The target was a bacterial winged helix-turn-helix transcriptional regulator, or possibly one domain of it, and the binder was a 94-residue miniprotein.

Target sequence: MSTIPPPRTHIGQLLTQLTRLFQTELFEKLVAAGLQDARVPHTHVTAYIKAEGSRLTELAAQARMTPPAMSELVDDLQRLGIVERRPDPSDGRAKLICLTDAGWQAMRIARSAIAEIEAEYARLVGTERFEQAAQTLELLLHEVDAREDRARSFR

Starting binder sequence: SKFSKLLEMIIKVMPDISKEDIELLADFFKKVEENFPDVTPSDLLKAFDSGDQEKINSYLSLVPEEDNRHKVKGYIQQFGYLQPLDEKFFKSLN

The predicted pose of the binder on its target:
Amino acid sequence: MSTIPPPRTHIGQLLTQLTRLFQTELFEKLVAAGLQDARVPHTHVTAYIKAEGSRLTELAAQARMTPPAMSELVDDLQRLGIVERRPDPSDGRAKLICLTDAGWQAMRIARSAIAEIEAEYARLVGTERFEQAAQTLELLLHEVDAREDRARSFR
Amino acid sequence: SKFSKLLEMIIKVMPDISKEDIELLADFFKKVEENFPDVTPSDLLKAFDSGDQEKINSYLSLVPEEDNRHKVKGYIQQFGYLQPLDEKFFKSLN
């Protein structure tokens, strides 16, 4: 007589646990590479910052954060030498948040560390299966973001 | 110019880059070609990727304004960040 298989771990728990495991390994790699002060919230800035620099309000909107919360992250990264504030050539009263040379090196170190983690995941579950899962997560994120944007535009 | 492919690739992966900034990059690459004739596109990217500040600064000195030096540096660093930067990629760049 077959038994009913246990229910699948729900998506919220999967995402939470995998995020913790991913971040733990990422942080260990960043520290080993010399980025002792790297913190996960810093990715809210580095994920969206543009080559020519970004306005604080633009970063906040892209990261779905309030401007004050984003300002605190930017201040922290500036203190660490990862970003700097530069005058906006188009509006001398405004500032652009820009990566420093140290900031670009940190970005490269982080990218290399992430690539290593993803390669190990692909080795654990198979490259094709890993890539399909990543693509599915990316599609889901895009569809959920688009639904939220439409909901806000009607209000 | 030997940097034409690199410029085309930058434009492809950064579709929001302004025409003004495309011209800035083209002028920079032209000046690199004229002042550093032995430097290949791969050599240039490797200098920015490795963080070789002496080489990076020597190339950027060809750009007269500090704001424009910052833009050029940012675009090249961002492009390199977006690429695999392995032997196959550099070979394709020539």

The site on the target spanned a helix bearing Asp101, Trp104, Met107, Arg108 and Arg111, strands bearing Arg86, Cys98 and Leu99, and loops containing Ile49 to Glu52 and Pro89. All structures and outcomes described here were computed, by predicting each complex and scoring its interface, and none was measured.

The starting design had no reliable pose on the target, so its contacts were unknown. The first variant changed glutamate 66 to glutamine and lysine 73 to methionine, both in the binder's fifth helix. It ranked lower than the start. Removing these charges left the pose unresolved, with no contacts to explain the decline.

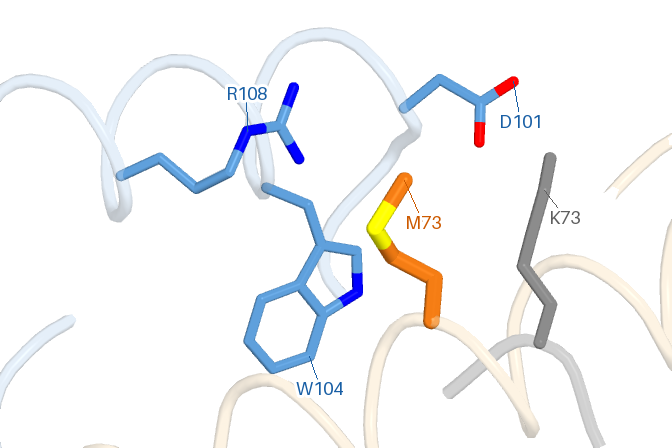
Lysine 73 to methionine near the target's Asp101, Trp104 and Arg108, with the old side chain gray, the new one orange and target residues blue. Throughout, dashed lines are the polar contacts of just the one model drawn; the text counts only contacts that most of the models share.

In the same helix, histidine 70 to aspartate replaced a ring of unknown contacts with a short acid. Predicted affinity fell. The model still could not place the binder with confidence, and the edit was dropped.

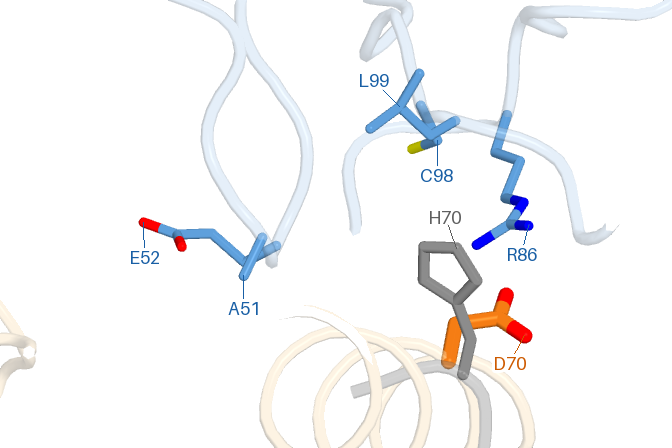
Histidine 70 to aspartate, with the target's Ala51, Glu52, Arg86, Cys98 and Leu99.

Next came aspartate 49 to glutamate in the third helix, together with tyrosine 81 to histidine in the fifth. Neither original residue had a known partner. This variant was inferior by the score and also lacked a dependable pose, so neither the longer acid nor the smaller ring could be singled out.

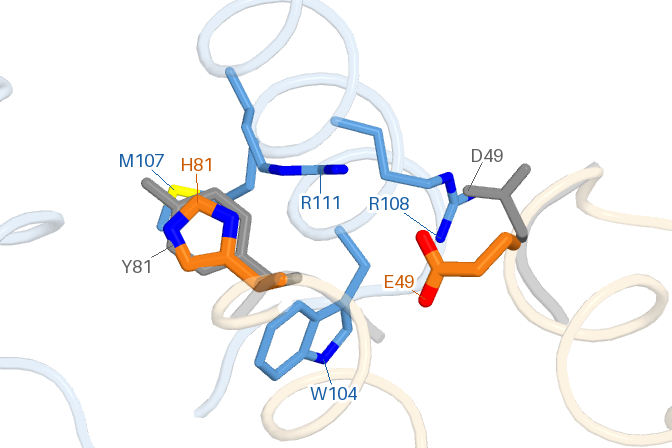
Tyrosine 81 to histidine and aspartate 49 to glutamate, with the target's Trp104, Met107, Arg108 and Arg111.

Tyrosine 81 to glutamine, made alone, exchanged that aromatic ring for a flexible amide. Computed binding went down. With the placement still uncertain, no structural reason could be offered.

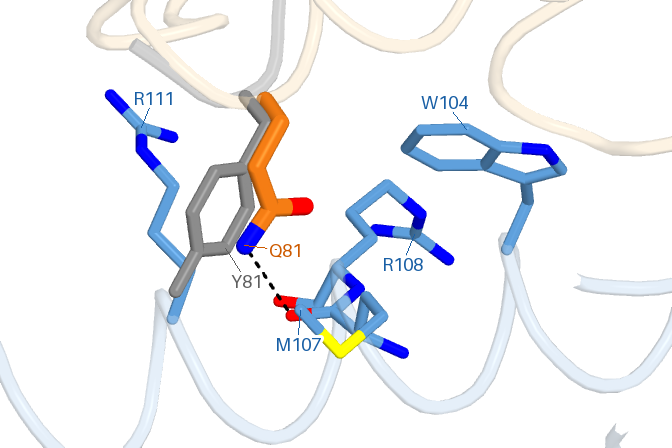
Tyrosine 81 to glutamine, with the target's Trp104, Met107, Arg108 and Arg111.

Another variant paired aspartate 49 to glutamate with lysine 73 to aspartate, reversing a charge in the still unplaced fifth helix. By the model, it was less likely to bind. No credible pose emerged, and the start remained the best design so far.

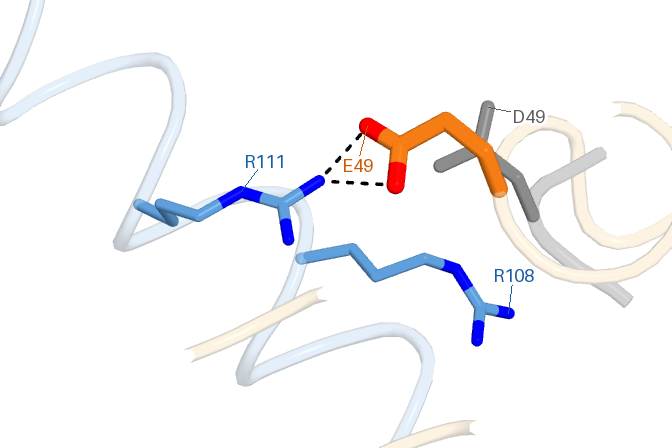
Aspartate 49 to glutamate, with the target's Arg108 and Arg111.

Glutamine 78 to methionine replaced a polar side chain in the fifth helix, also without known contacts, with a nonpolar one of similar length. Predicted affinity rose sharply, and the binder now took a confident pose. Met78 lay against the target's Ala51 and Trp104. Its flexible, hydrophobic side chain probably suited the methyl group and indole ring there better than an amide, which is costly to bury without hydrogen-bond partners. This variant became the best design so far.

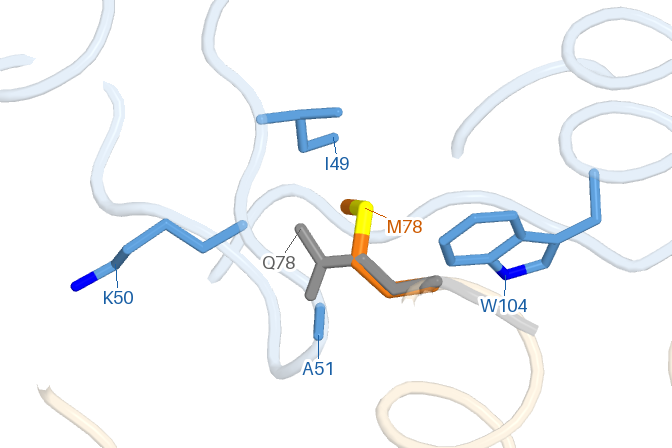
Glutamine 78 to methionine, with the target's Ile49, Lys50, Ala51 and Trp104.

On that background, glutamine 77 to histidine was combined with tyrosine 81 to glutamine. Gln77 had rested on the target's Trp104, while Tyr81 had lain against Met107 and Arg111 and made a backbone hydrogen bond to Arg111. The variant was superior by the score, and both edits were carried forward. The new residues kept those contacts. Nearby, the binder's Gln83 gained a backbone hydrogen bond to Arg111 and Leu85 settled against it, while Asp49 lost its salt bridge to that arginine. A histidine ring may have fitted Trp104 well, or the slimmer Gln81 may have let the following loop approach. The credit could not be divided, although glutamine 81 had ranked lower when tried on the starting design, a reminder that an edit is judged within its background.

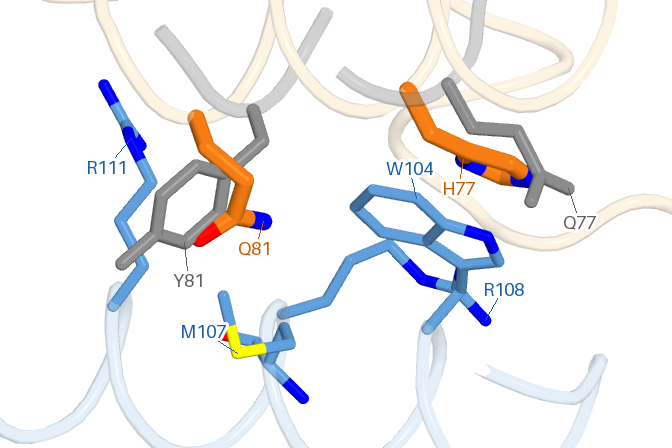
Tyrosine 81 to glutamine and glutamine 77 to histidine, with the target's Trp104, Met107, Arg108 and Arg111.

Glutamate 8 to serine altered a residue in the first helix that had no lasting contact with the target. Computed binding was essentially unchanged. Ser8 was also out of reach, and a new backbone hydrogen bond from the binder's Phe48 to the target's Arg108 brought no evident benefit. The edit was not kept.

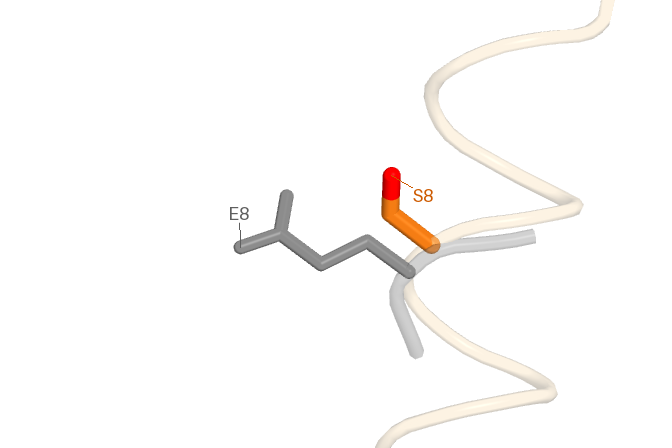
Glutamate 8 to serine, with no target residue close enough to be drawn.

Lysine 30 to serine shortened a side chain in the second helix, which likewise had no steady partner on the target. The variant ranked about level with the best design so far and was set aside. The serine made no contact either, so the charge at this position seemed to matter little.

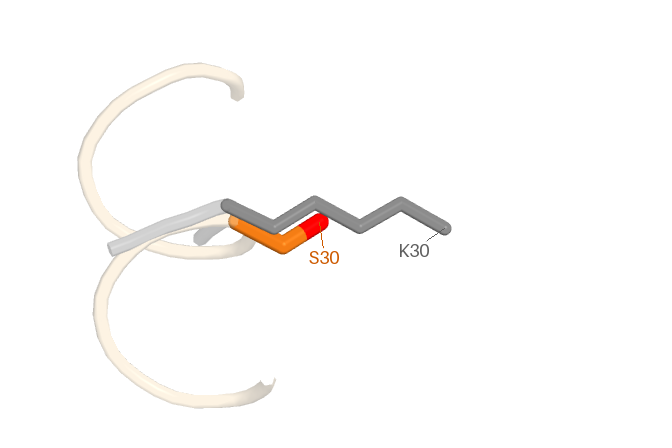
Lysine 30 to serine, with no target residue near enough to show.

The next edits were glutamate 66 to proline and leucine 85 to lysine. Glu66 had formed a salt bridge with the target's Arg86, and Leu85, in the loop after the fifth helix, had leaned on Arg111. Predicted affinity fell. Pro66 only grazed Arg86, Lys85 still lay against Arg111 but brought a like charge close to it, and the binder's Asp49 lost a backbone hydrogen bond to Arg108. Both the missing salt bridge and the repulsion were plausible causes.

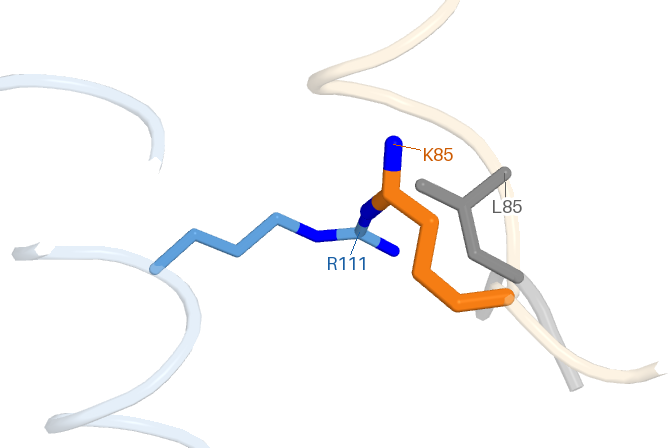
Leucine 85 to lysine, with the target's Arg111.

Glycine 80 to tryptophan was then tried with leucine 85 to glutamine. Gly80, in the fifth helix, had only brushed the target's Arg111, the residue on which Leu85 rested. This variant ranked lower. Despite its size, Trp80 made only glancing contact with Arg108 and Arg111. Gln85 stayed against Arg111, and the binder's Gln81 gained a hydrogen bond to the backbone of Met107. The ring may have added bulk without useful packing, or the amide may have suited the arginine's hydrocarbon stem less well than leucine.

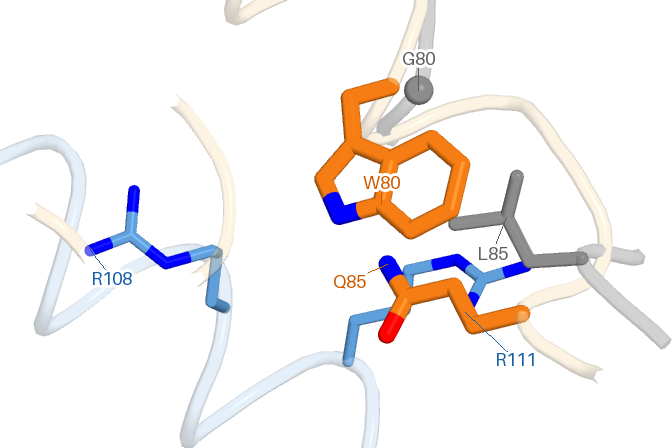
Leucine 85 to glutamine and glycine 80 to tryptophan, with the target's Arg108 and Arg111.

Leucine 85 to lysine was also made by itself, again changing the side chain that lay on the target's Arg111. Computed binding went down. The lysine kept the packing but placed its positive charge near the arginine's. This edit alone was therefore enough to lower the ranking, probably in part through repulsion.

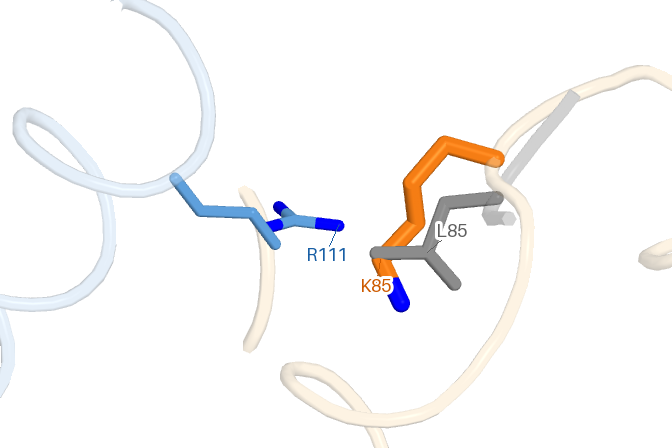
Leucine 85 to lysine as a single edit, with the target's Arg111.

Glycine 80 to tyrosine and leucine 85 to methionine revisited the light touch of Gly80 and the firmer packing of Leu85 on the target's Arg111. The pair was inferior by the score. Both new side chains scarcely reached Arg111, although Gln81 again bonded to the backbone of Met107. Since methionine is nonpolar too, leucine's branched shape may have mattered, but the tyrosine could equally have been responsible.

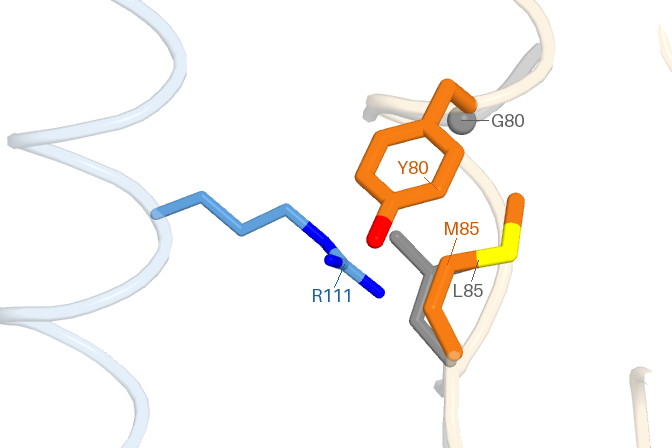
Leucine 85 to methionine and glycine 80 to tyrosine, with the target's Arg111.

Aspartate 49 to glutamate returned, this time with glutamine 83 to phenylalanine in the loop. The original residues had made backbone hydrogen bonds to the target's Arg108 and Arg111, respectively. By the model, the variant was far less likely to bind. Glu49 preserved its bond, but Phe83 had no stable contact, and the binder's Leu85 came away from Arg111. The aromatic residue may have drawn the loop off the target, though the two edits were not separated.

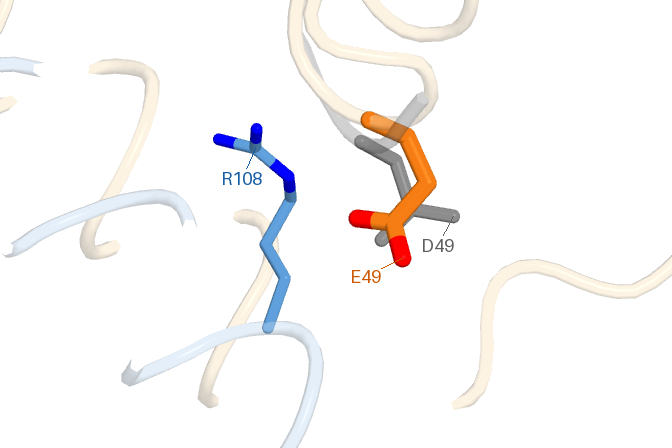
Aspartate 49 to glutamate, with the target's Arg108.

Isoleucine 17 to leucine, in an earlier loop, was combined with lysine 30 to serine. Neither original residue had held a contact with the target. Predicted affinity stayed about the same. The replacements also remained clear of the interface, which probably explained the indifference, and they were not retained.

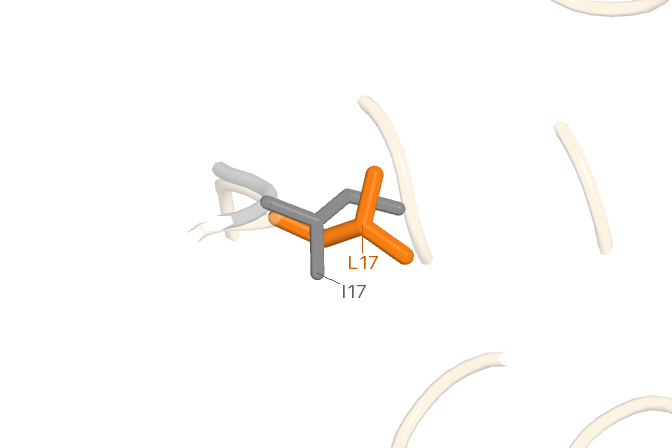
Isoleucine 17 to leucine, with no target residue within drawing distance.

Histidine 70 to phenylalanine and glycine 74 to tyrosine both lay in the fifth helix. His70 had hydrogen-bonded to the backbone of the target's Glu52 and nestled against Arg86 and Cys98, while Gly74 had just skimmed Ala51 and Trp104. Computed binding dropped steeply, and the model lost confidence in the pose. Phenylalanine could not supply histidine's side-chain hydrogen bond, and tyrosine may have been too large for the space over Gly74. Without a reliable structure, both explanations remained conjecture.

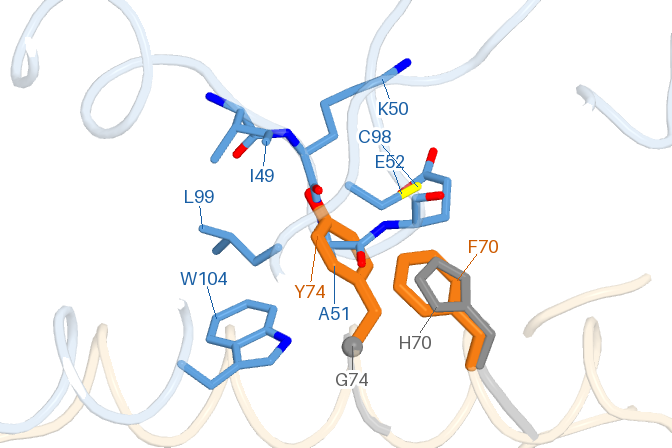
Histidine 70 to phenylalanine and glycine 74 to tyrosine, laid onto the earlier design's pose, with the target's Ala51, Glu52, Cys98 and Trp104 among the residues drawn.

Lysine 73 to glycine came with glycine 80 to valine. Lys73 had formed a salt bridge with the target's Asp101, and Gly80 had been at the fringe of Arg111. The variant ranked lower. Gly73 made no steady contact, and Val80 remained marginal. Elsewhere in the binder, Asp49 traded its backbone bond to Arg108 for a salt bridge to Arg111, Gln53 bonded to Asp101, Gln81 bonded to the backbone of Met107, and Leu85 lost its packing. These gains apparently did not offset the losses, and both glycine and valine can also weaken a helix.

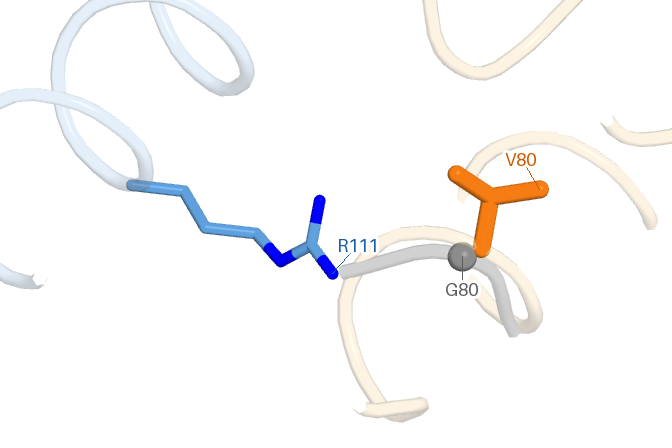
Glycine 80 to valine, with the target's Arg111.

Leucine 82 to lysine, at the end of the fifth helix, was paired with glutamine 83 to glutamate. Leu82 had made no lasting contact, whereas Gln83 had held its backbone hydrogen bond to the target's Arg111. Predicted affinity rose, and both edits were kept. Lys82 stayed off the target and Glu83 retained the backbone bond. Gln81 gained its bond to the backbone of Met107, while Leu85 left Arg111, showing that this packing was dispensable here. A negative charge near Arg111 may have helped, but no salt bridge appeared, and the Gln81 bond had also occurred in lower-ranked variants. The contacts did not fully explain the gain.

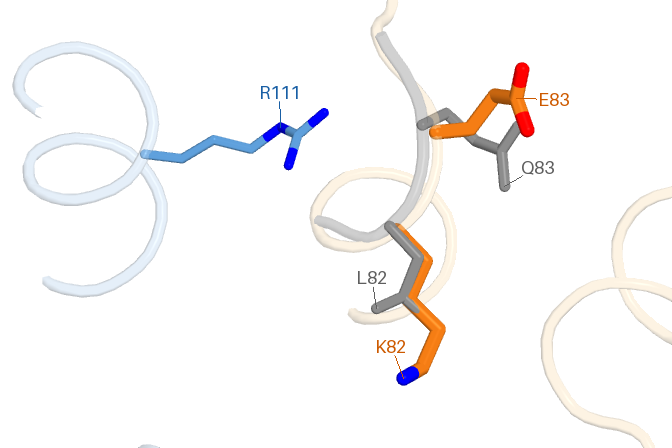
Glutamine 83 to glutamate and leucine 82 to lysine, with the target's Arg111.

That variant was the best overall, with a confidently predicted interface and a ranking far above the start. It carried His77, Met78, Gln81, Lys82 and Glu83.

Final binder sequence: SKFSKLLEMIIKVMPDISKEDIELLADFFKKVEENFPDVTPSDLLKAFDSGDQEKINSYLSLVPEEDNRHKVKGYIHMFGQKEPLDEKFFKSLN

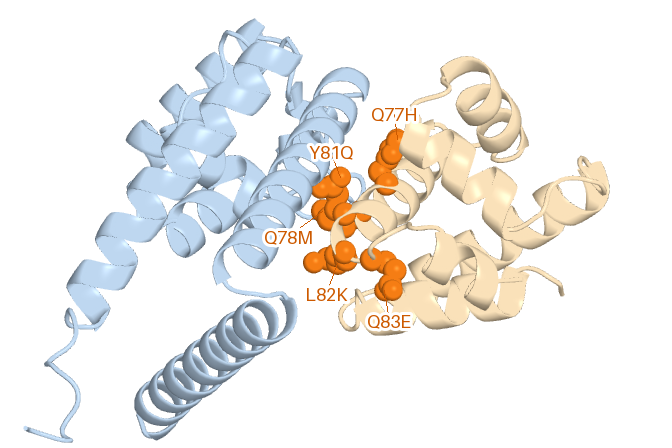
The whole final complex, with the target pale blue, the binder pale orange and the side chains that differ from the start as orange spheres.

The predictions favored a binder that laid its fifth helix across the site, with a flexible nonpolar side chain at position 78. Methionine there, against the target's Lys50, Ala51 and Trp104, was the only edit shown to give a large gain by itself. Around it, the binder's His77 rested on Trp104, Tyr75 on Ala51 and Glu52, and His70 on Arg86 and Cys98. Complementary charges flanked this patch, with the binder's Glu66 and Asp67 facing Arg86, and Lys73 facing Asp101 alongside Gln53. At the helix end, Gln81 packed against the target's Met107 and Arg111 and bonded to the backbone of Met107. Positions 80, 81 and 83 held Arg111 through backbone hydrogen bonds, as Asp49 did Arg108.

The predictions disfavored a positive charge at binder position 85, beside the target's Arg111. On the weaker evidence of paired edits, they also favored keeping leucine there, histidine at 70, glycine at 74 and 80, and the charges at 66 and 73, with a polar or acidic residue rather than an aromatic one at 83. The edits at positions 8, 17 and 30, away from the target, made little difference to computed binding.